User: The target is a methylmalonyl-CoA mutase domain-containing protein from Actinomycetes.

Target sequence: MSSRVLIAKPGLDGHDRGAKIVARTLRDAGFEVVFTGIRQRVDTIVATALQEDVAVVGLSILSGAHLALTTRVVEGLRAAGAEDIAVVVGGTIPPDDVPRMKAAGAAAVFPTGTPLDAIVAQMRALTAVVPASPATP

Starting nanobody, numbered sequentially: QVQLVESGGGLVQAGDSLRLSCAASGRTFSTLPAGWFRQAPGKERERVASINHNSSKTDYADSVKGRFTISRDNAKRTLYLQMNTLKPEDTAVYYCAAVDVDGNYYWGQGTQVTVSS

Co-folded model of the target and the binder:
């Protein structure tokens, strides 16, 4: 069974080209992708993630509201009893904000310029089991 | 940053059951794959059981399949290993592990399980 991923653009952000490219790339890699479109409310994103039984919610945020919107989505999922849904965030995220995004509950952060194959690799890692042998140098 | 602490080990007899727990700190534990490893004296550490972030996928070593069950409670940030029908060859230090998306492993200190015949 392939993992289902919700790709969403919360807030007032109308830029969807990058999110569409990521959604297509993930579909090509074998994920089932639900794309909600632009300007989605946080409560709609949470409700859709539950209804579609997704493994991951991917937020595409270029507005600068990435920390606040991520926090609200993570808190909304927890309030709904869905801590098992991972949140990943991409977009115009300053590198200095990445630790704060992870502290807010983002399992992965993909700033602008992150290679598509790295996004796929991390999405696979999030939905996989622990490898049988840890790497040792 | 994830910190892991195992508990529930001890001395039991063959055929007994034991439940190990792993308490995790850090908000991101619930989004990481996690697992149990064990290391017997003179042997390499081996994966015993693993579970993905939402419990939709599990994997077991052949030697424990059907006897051990991994589970997690993400609201409590806890990983479990239910060990049934224990055998002397299950004697080992059991370690909780989680792996982040960058491939970094986070390990607990280990808990000893000893199964006498």
């Amino acid at each position: 069974m392939s993992s289902r991923v919700l790709i969403a653009k919360p807030g007032l952000d109308g830029h969807d080209r990058g999110a569409k490219i990521v959604a297509r790339t993930l579909r090509d890699a074998g994920f089932e992708v639900v794309f909600t479109g632009i300007r989605q409310r946080v409560d709609t994103i949470v409700a859709t993630a539950l209804q579609e039984d997704v493994a991951v919610v991917g937020l595409s945020i270029l507005s600068g509201a990435h920390l606040a919107l991520t926090t609200r989505v993570v808190e909304g999922l927890r309030a709904a009893g869905a801590e098992d849904i991972a949140v990943v965030v991409g977009g115009t995220i300053p590198p200095d904000d990445v630790p704060r995004m992870k502290a807010a509950g983002a399992a992965a952060v993909f700033p602008t310029g992150t290679p598509l194959d790295a996004i796929v690799a991390q999405m696979r890692a999030l939905t996989a089991v622990v490898p049988a042998s840890p790497a040792t140098p | 940053q994830v910190q892991l602490v195992e508990s529930g080990g001890g001395l039991v007899q063959a055929g007994d059951s034991l439940r190990l727990s792993c308490a995790a700190s850090g908000r991101t534990f619930s989004t990481l794959p996690a697992g149990w490893f064990r290391q017997a004296p003179g042997k390499e550490r081996e994966r015993v059981a693993s579970i993905n972030h939402n419990s939709s996928k599990t994997d077991y070593a052949d030697s424990v399949k059907g006897r051990f069950t991994i589970s997690r409670d993400n609201a409590k940030r806890t990983l479990y290993l239910q060990m049934n029908t224990l055998k002397p060859e299950d004697t080992a230090v059991y370690y909780c592990a989680a792996v982040d998306v960058d491939g970094n492993y986070y390990w607990g200190q280990g808990t000893q399980v000893t199964v006498s015949s």

Every structure and effect on binding discussed here comes from computation, not experiment.

Should I expect N54R to boost binding?

Expert: Yes, a large boost is predicted. Asn54, in the binder's CDR2, only rests against target Asp84. Arginine is longer and positively charged, and it forms salt bridges with target Asp53 and Asp84 while packing on Ala55, which probably explains the gain. Binder Arg27 also gains a salt bridge to target Glu75, and binder Ser30 a hydrogen bond to target Glu83. This design becomes the reference, the best so far, on which further substitutions are made.

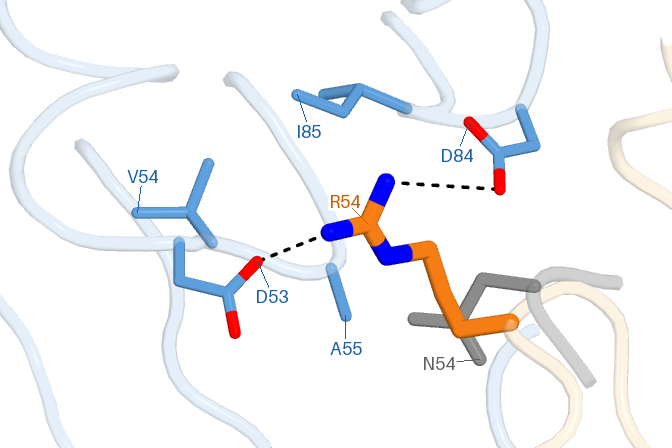
N54R near target Asp53, Ala55 and Asp84, with the old side chain gray, the new one orange and target residues blue. Each close-up shows one of several predicted models, with close polar atoms joined by dashes; the text counts only contacts that most of the models share.

User: Does N52S improve binding, or is it a liability?

Expert: It improves predicted binding. Both side chains at this CDR2 position only graze target Thr127, Ala128 and Val129, so the benefit may be indirect, with the smaller serine letting the loop settle. Binder Arg54 and Lys57 gain hydrogen bonds to the backbone of target Val54 and Thr127 respectively, and binder His53 now packs against target Ala55. N52S joins the reference.

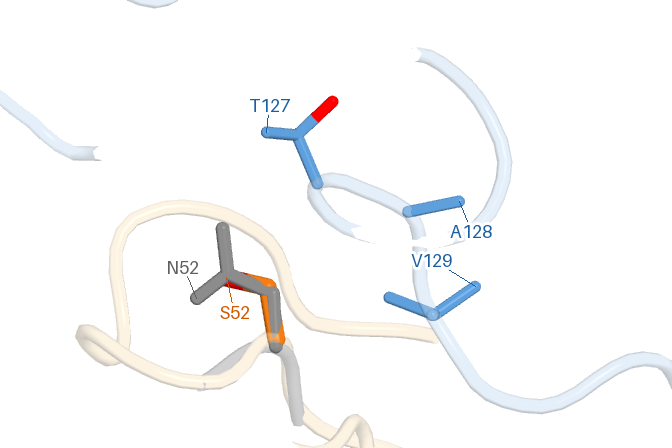
N52S beside target Thr127, Ala128 and Val129.

User: Characterise the effect of R27V on binding to the target.

Expert: Neutral: modelled binding is essentially unaltered. Arg27, in CDR1, lies against target Arg78, bringing two positive charges together. Valine keeps the packing without the charge, yet removing that apparent repulsion brings no clear benefit. The reference keeps Arg27.

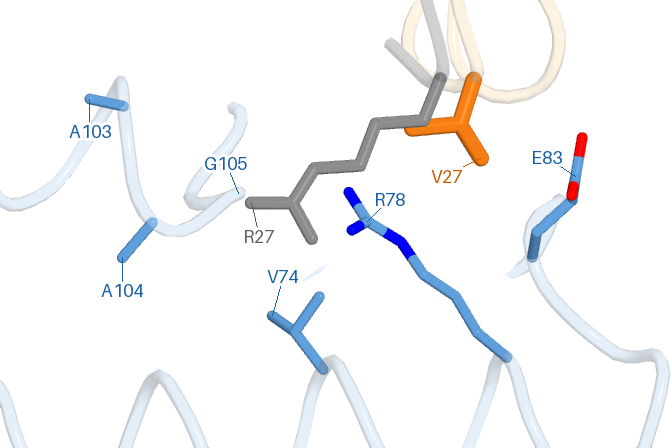
R27V among target Val74, Arg78 and Ala103.

User: Is this binder improved by P33R+I51Y?

Expert: It appears not; predicted binding worsens sharply. Pro33, in CDR1, sits against target Ala128, Val129 and Val130, while Ile51, in CDR2, hardly reaches Val129. The variant cannot be placed reliably on the target, so its contacts are unknown. A long, charged arginine may suit that nonpolar stretch poorly, but the bulky tyrosine could also be responsible. Neither is kept.

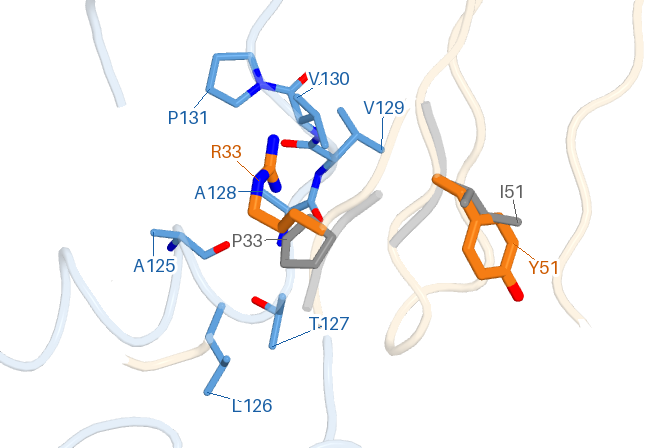
P33R+I51Y laid onto the reference pose, along target residues Ala125 to Pro131.

User: Evaluate A34K+R54N: better binder, worse binder, or equivalent?

Expert: Better binder, by prediction. Returning to Asn54 gives up the salt bridges to target Asp53 and Asp84, leaving only packing on Asp84. Position 34, in CDR1, just brushes target Val130 as either alanine or lysine. Elsewhere, binder Pro33, His53 and Asn74 gain packing on target Leu126, Ala86 and Glu83 respectively, while binder Ser30 loses its hold on Glu83.

Since arginine was far better than asparagine earlier, Lys34 may be compensating indirectly, but it is not tested alone and its own contacts do not explain the result. Both substitutions enter the reference.

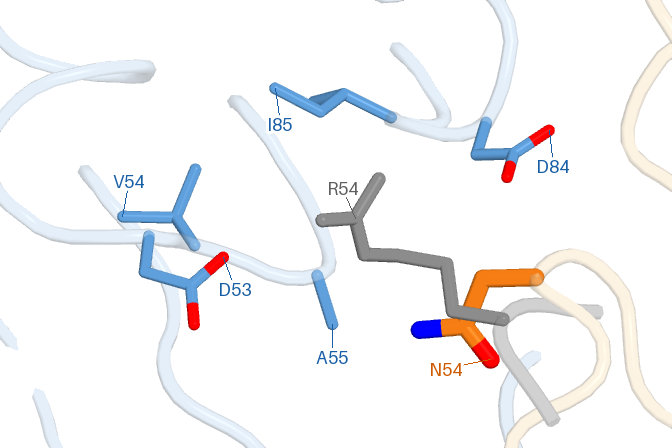
R54N near target Asp53, Ala55 and Asp84.

User: Is binding impaired by T28S+L32A?

Expert: Yes, it is predicted to be severely impaired. Both positions are in CDR1. Ser28 packs against target Lys102, which Thr28 only skims, but Ala32 loses the contact that leucine makes with target Ala107. Neighbouring binder Thr31 also comes off target Ala86. Losing leucine's nonpolar bulk is a plausible cause, though the pair does not isolate it. The reference stands.

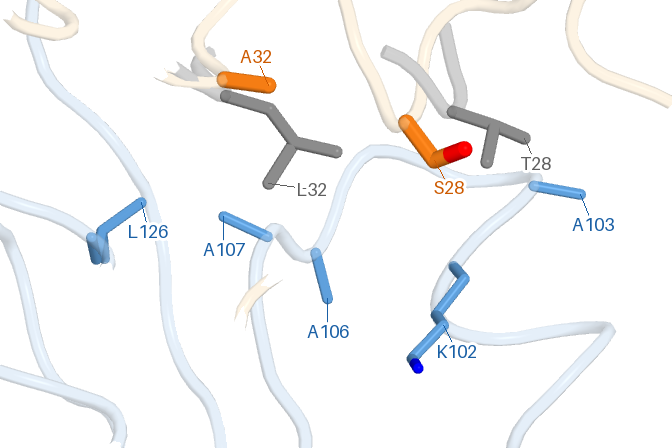
T28S+L32A with target Lys102, Ala103 and Ala107.

User: Should I expect H53N to boost binding?

Expert: No, expect a steep decline. His53, in CDR2, hydrogen bonds to the backbone of target Ala55 and fits against Ala55, Ala86 and Thr127. Asparagine keeps that bond and adds one to the backbone of target Asp84, but loses the packing. This suggests that the ring's fit matters more than an extra hydrogen bond. His53 stays.

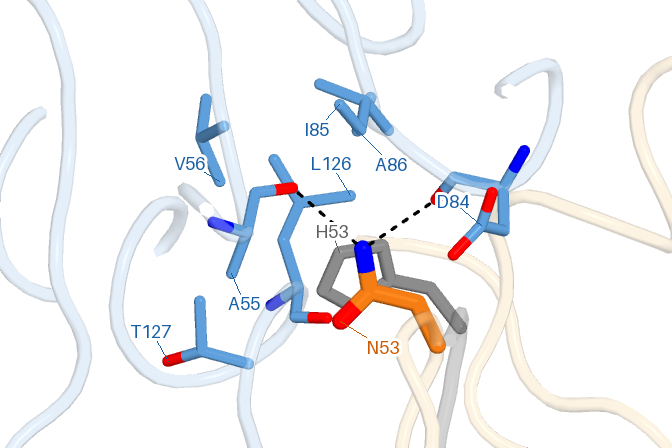
H53N among target Ala55, Asp84, Ala86 and Thr127.

User: Does N54W+D59R improve binding, or is it a liability?

Expert: It's a major liability in the prediction. In the reference's CDR2, Asn54 leans on target Asp84 and Asp59 scarcely meets target Val129. No dependable arrangement emerges for the variant. Either tryptophan's rigid bulk beside an acidic patch or the charge reversal at 59 could be to blame, and both are dropped.

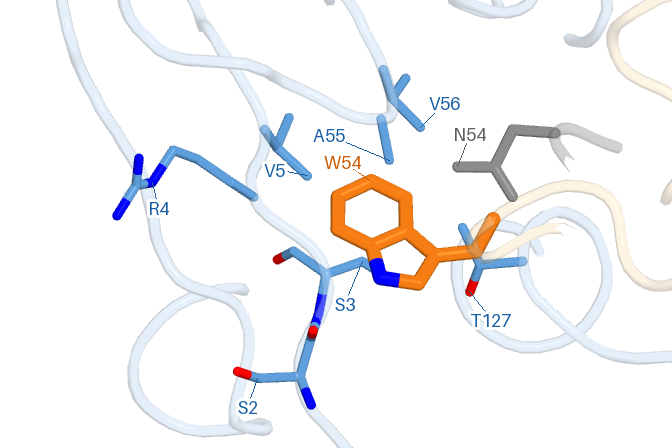
N54W overlaid on the reference pose, near target Ser3, Arg4, Ala55 and Thr127.

User: Characterise the effect of S52V+H53W on binding.

Expert: Unfavourable: computed binding suffers greatly. The variant's position on the target is uncertain, so there are no new contacts to compare. Tryptophan may be too large for histidine's place among target Ala55, Ala86 and Thr127, and branched valine may crowd the loop where serine fits. Their effects cannot be separated, and the reference is unchanged.

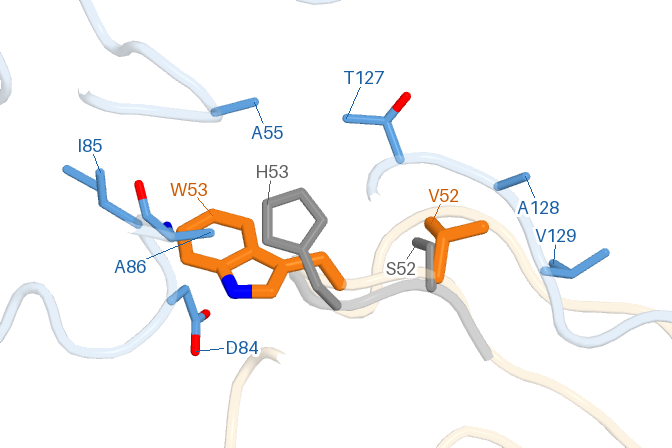
S52V+H53W laid onto the reference pose, with target Ala55, Ala86, Thr127 and Val129.

User: Is this binder improved by S52N?

Expert: It appears not; modelled binding worsens. Asparagine makes more direct contact than serine, bonding to the backbone of target Thr127 and packing on Ala128. However, binder Lys57 loses its own bond to that backbone, and binder His53 its packing on target Ala55. Both contacts appeared with N52S, which supports the idea that serine helps by leaving room for its neighbours. Ser52 remains.

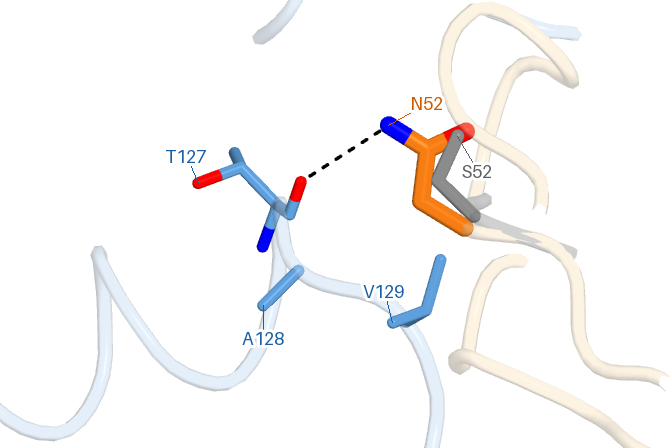
S52N beside target Thr127, Ala128 and Val129.

User: Evaluate L32P: better binder, worse binder, or equivalent?

Expert: A much worse binder is predicted. Like alanine, proline loses leucine's contact with target Ala107 and finds no lasting replacement. On either side, binder Thr31 lets go of target Ala86 and binder Pro33 of target Leu126. Leucine may therefore help hold this part of CDR1 in shape, and it is retained.

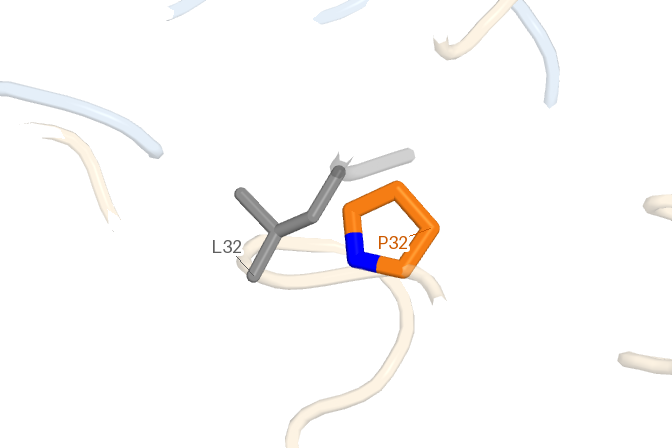
L32P, with the earlier binder laid onto the new pose and no target residue near enough to draw.

User: Is binding impaired by G35S?

Expert: Yes, impairment is expected. Glycine and serine at this CDR1 position both make only marginal contact with target Val130, so the contacts do not explain the decline. There may simply be little room for a side chain. The reference keeps Gly35.

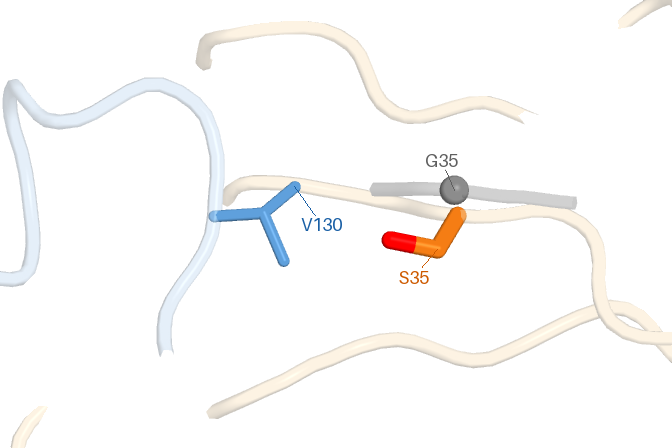
G35S near target Val130.

User: Should I expect T28D+T58R to boost binding?

Expert: No, expect a large decline. Both threonines are peripheral: Thr28 in CDR1 grazes target Lys102 and Ala103, and Thr58 in CDR2 grazes target Val129. An aspartate near that lysine might look attractive, but the variant has no trustworthy placement that could show a salt bridge. The cause is unclear, and neither substitution is kept.

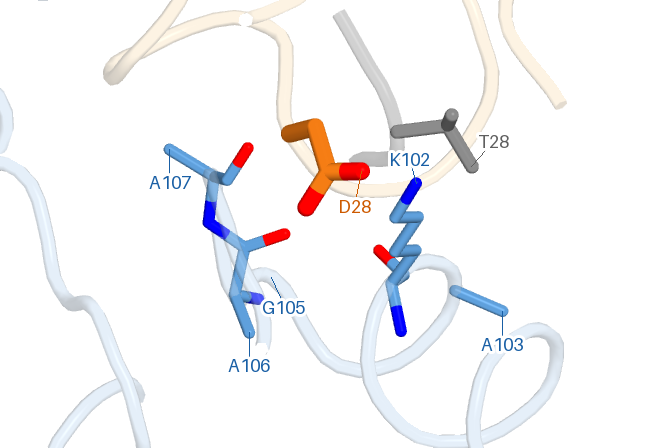
T28D overlaid on the reference pose, near target Lys102, Ala103 and Gly105.

User: Does L32K improve binding, or is it a liability?

Expert: It's predicted to be a serious liability. Lysine puts a charge where leucine meets the nonpolar target Ala107, and the complex can no longer be modelled with confidence. Together with the alanine and proline designs, this suggests that the position needs both size and hydrophobic character. Leu32 stays.

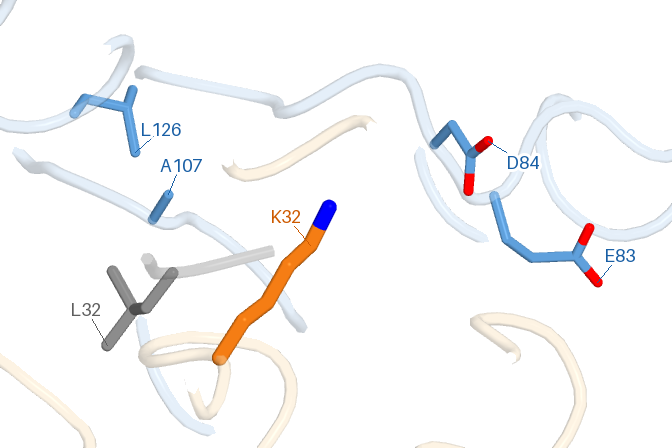
L32K laid onto the reference pose, with target Asp84, Ala107 and Leu126.

User: Characterise the effect of D102T on binding.

Expert: Unfavourable: predicted binding suffers badly. Binder Asp102, in CDR3, hydrogen bonds to target Gln122. Threonine is uncharged and branched, so it may miss that bond or alter the loop, though the variant's placement is too uncertain to tell. The reference keeps Asp102.

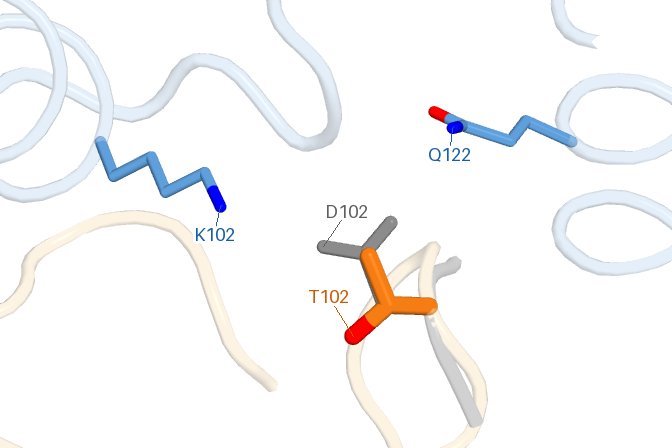
D102T overlaid on the reference pose, with target Lys102 and Gln122.

User: Is this binder improved by T31I+S50A?

Expert: It appears so; computed binding improves. In CDR1, Ile31 keeps threonine's contact with target Ala86 and adds packing on Asp84. In CDR2, Ala50 lies against target Val129, whereas serine meets Val130. Binder Thr28 also gains a hydrogen bond to the backbone of target Lys102, while binder Tyr105 loses its packing on target Val130. Both substitutions replace a hydroxyl-bearing side chain with a nonpolar one beside nonpolar target residues, which may explain the gain, though neither can be credited alone. Both are carried forward.

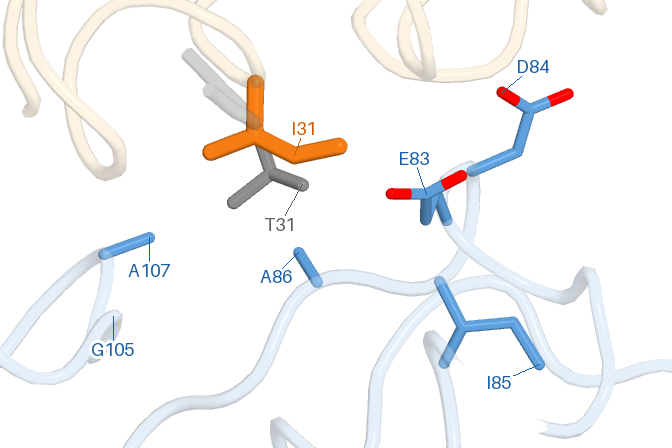
T31I among target Asp84, Ala86 and Ala107.

User: Which design is best overall, and what does this target want from a binder?

Expert: The best is this latest reference, which differs from the start by T31I+A34K+S50A+N52S. It is predicted to bind far better than the starting nanobody, and its interface is modelled with confidence.

Final sequence: QVQLVESGGGLVQAGDSLRLSCAASGRTFSILPKGWFRQAPGKERERVAAISHNSSKTDYADSVKGRFTISRDNAKRTLYLQMNTLKPEDTAVYYCAAVDVDGNYYWGQGTQVTVSS

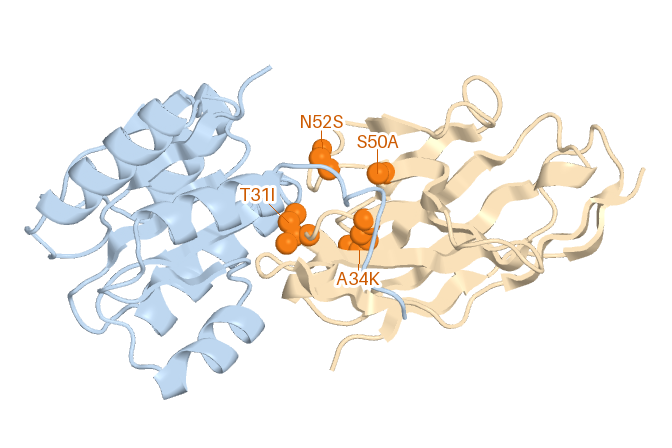
The whole final complex, with the target pale blue, the binder pale orange and side chains that differ from the start as orange spheres.

The predictions favour a binder that covers the target's largely nonpolar stretch from Leu126 to Pro134 and bonds to its backbone. Binder Pro33, Phe37, Ala50, Val99, Val101, Tyr105 and Trp107 supply the packing, while Arg47, Lys57 and Tyr105 supply the hydrogen bonds.

Single substitutions give the clearest preferences in the binder: histidine at 53 to fit among target Ala55, Ala86 and Thr127, aspartate at 102 facing target Gln122, hydrophobic leucine at 32, a small serine at 52 and glycine at 35. Nonpolar Ile31 and Ala50 are favoured as a pair. Arginine at 54 suits target Asp53 and Asp84, yet the design combining Asn54 with Lys34 does better, so those salt bridges appear dispensable.

The predictions disfavour proline or lysine at 32 and the loss of the His53 ring. They also disfavour the paired changes that bring large aromatics into CDR2, although individual blame there is uncertain. Above all, they argue against gaining a hydrogen bond at the expense of existing packing, as asparagine does at both 52 and 53.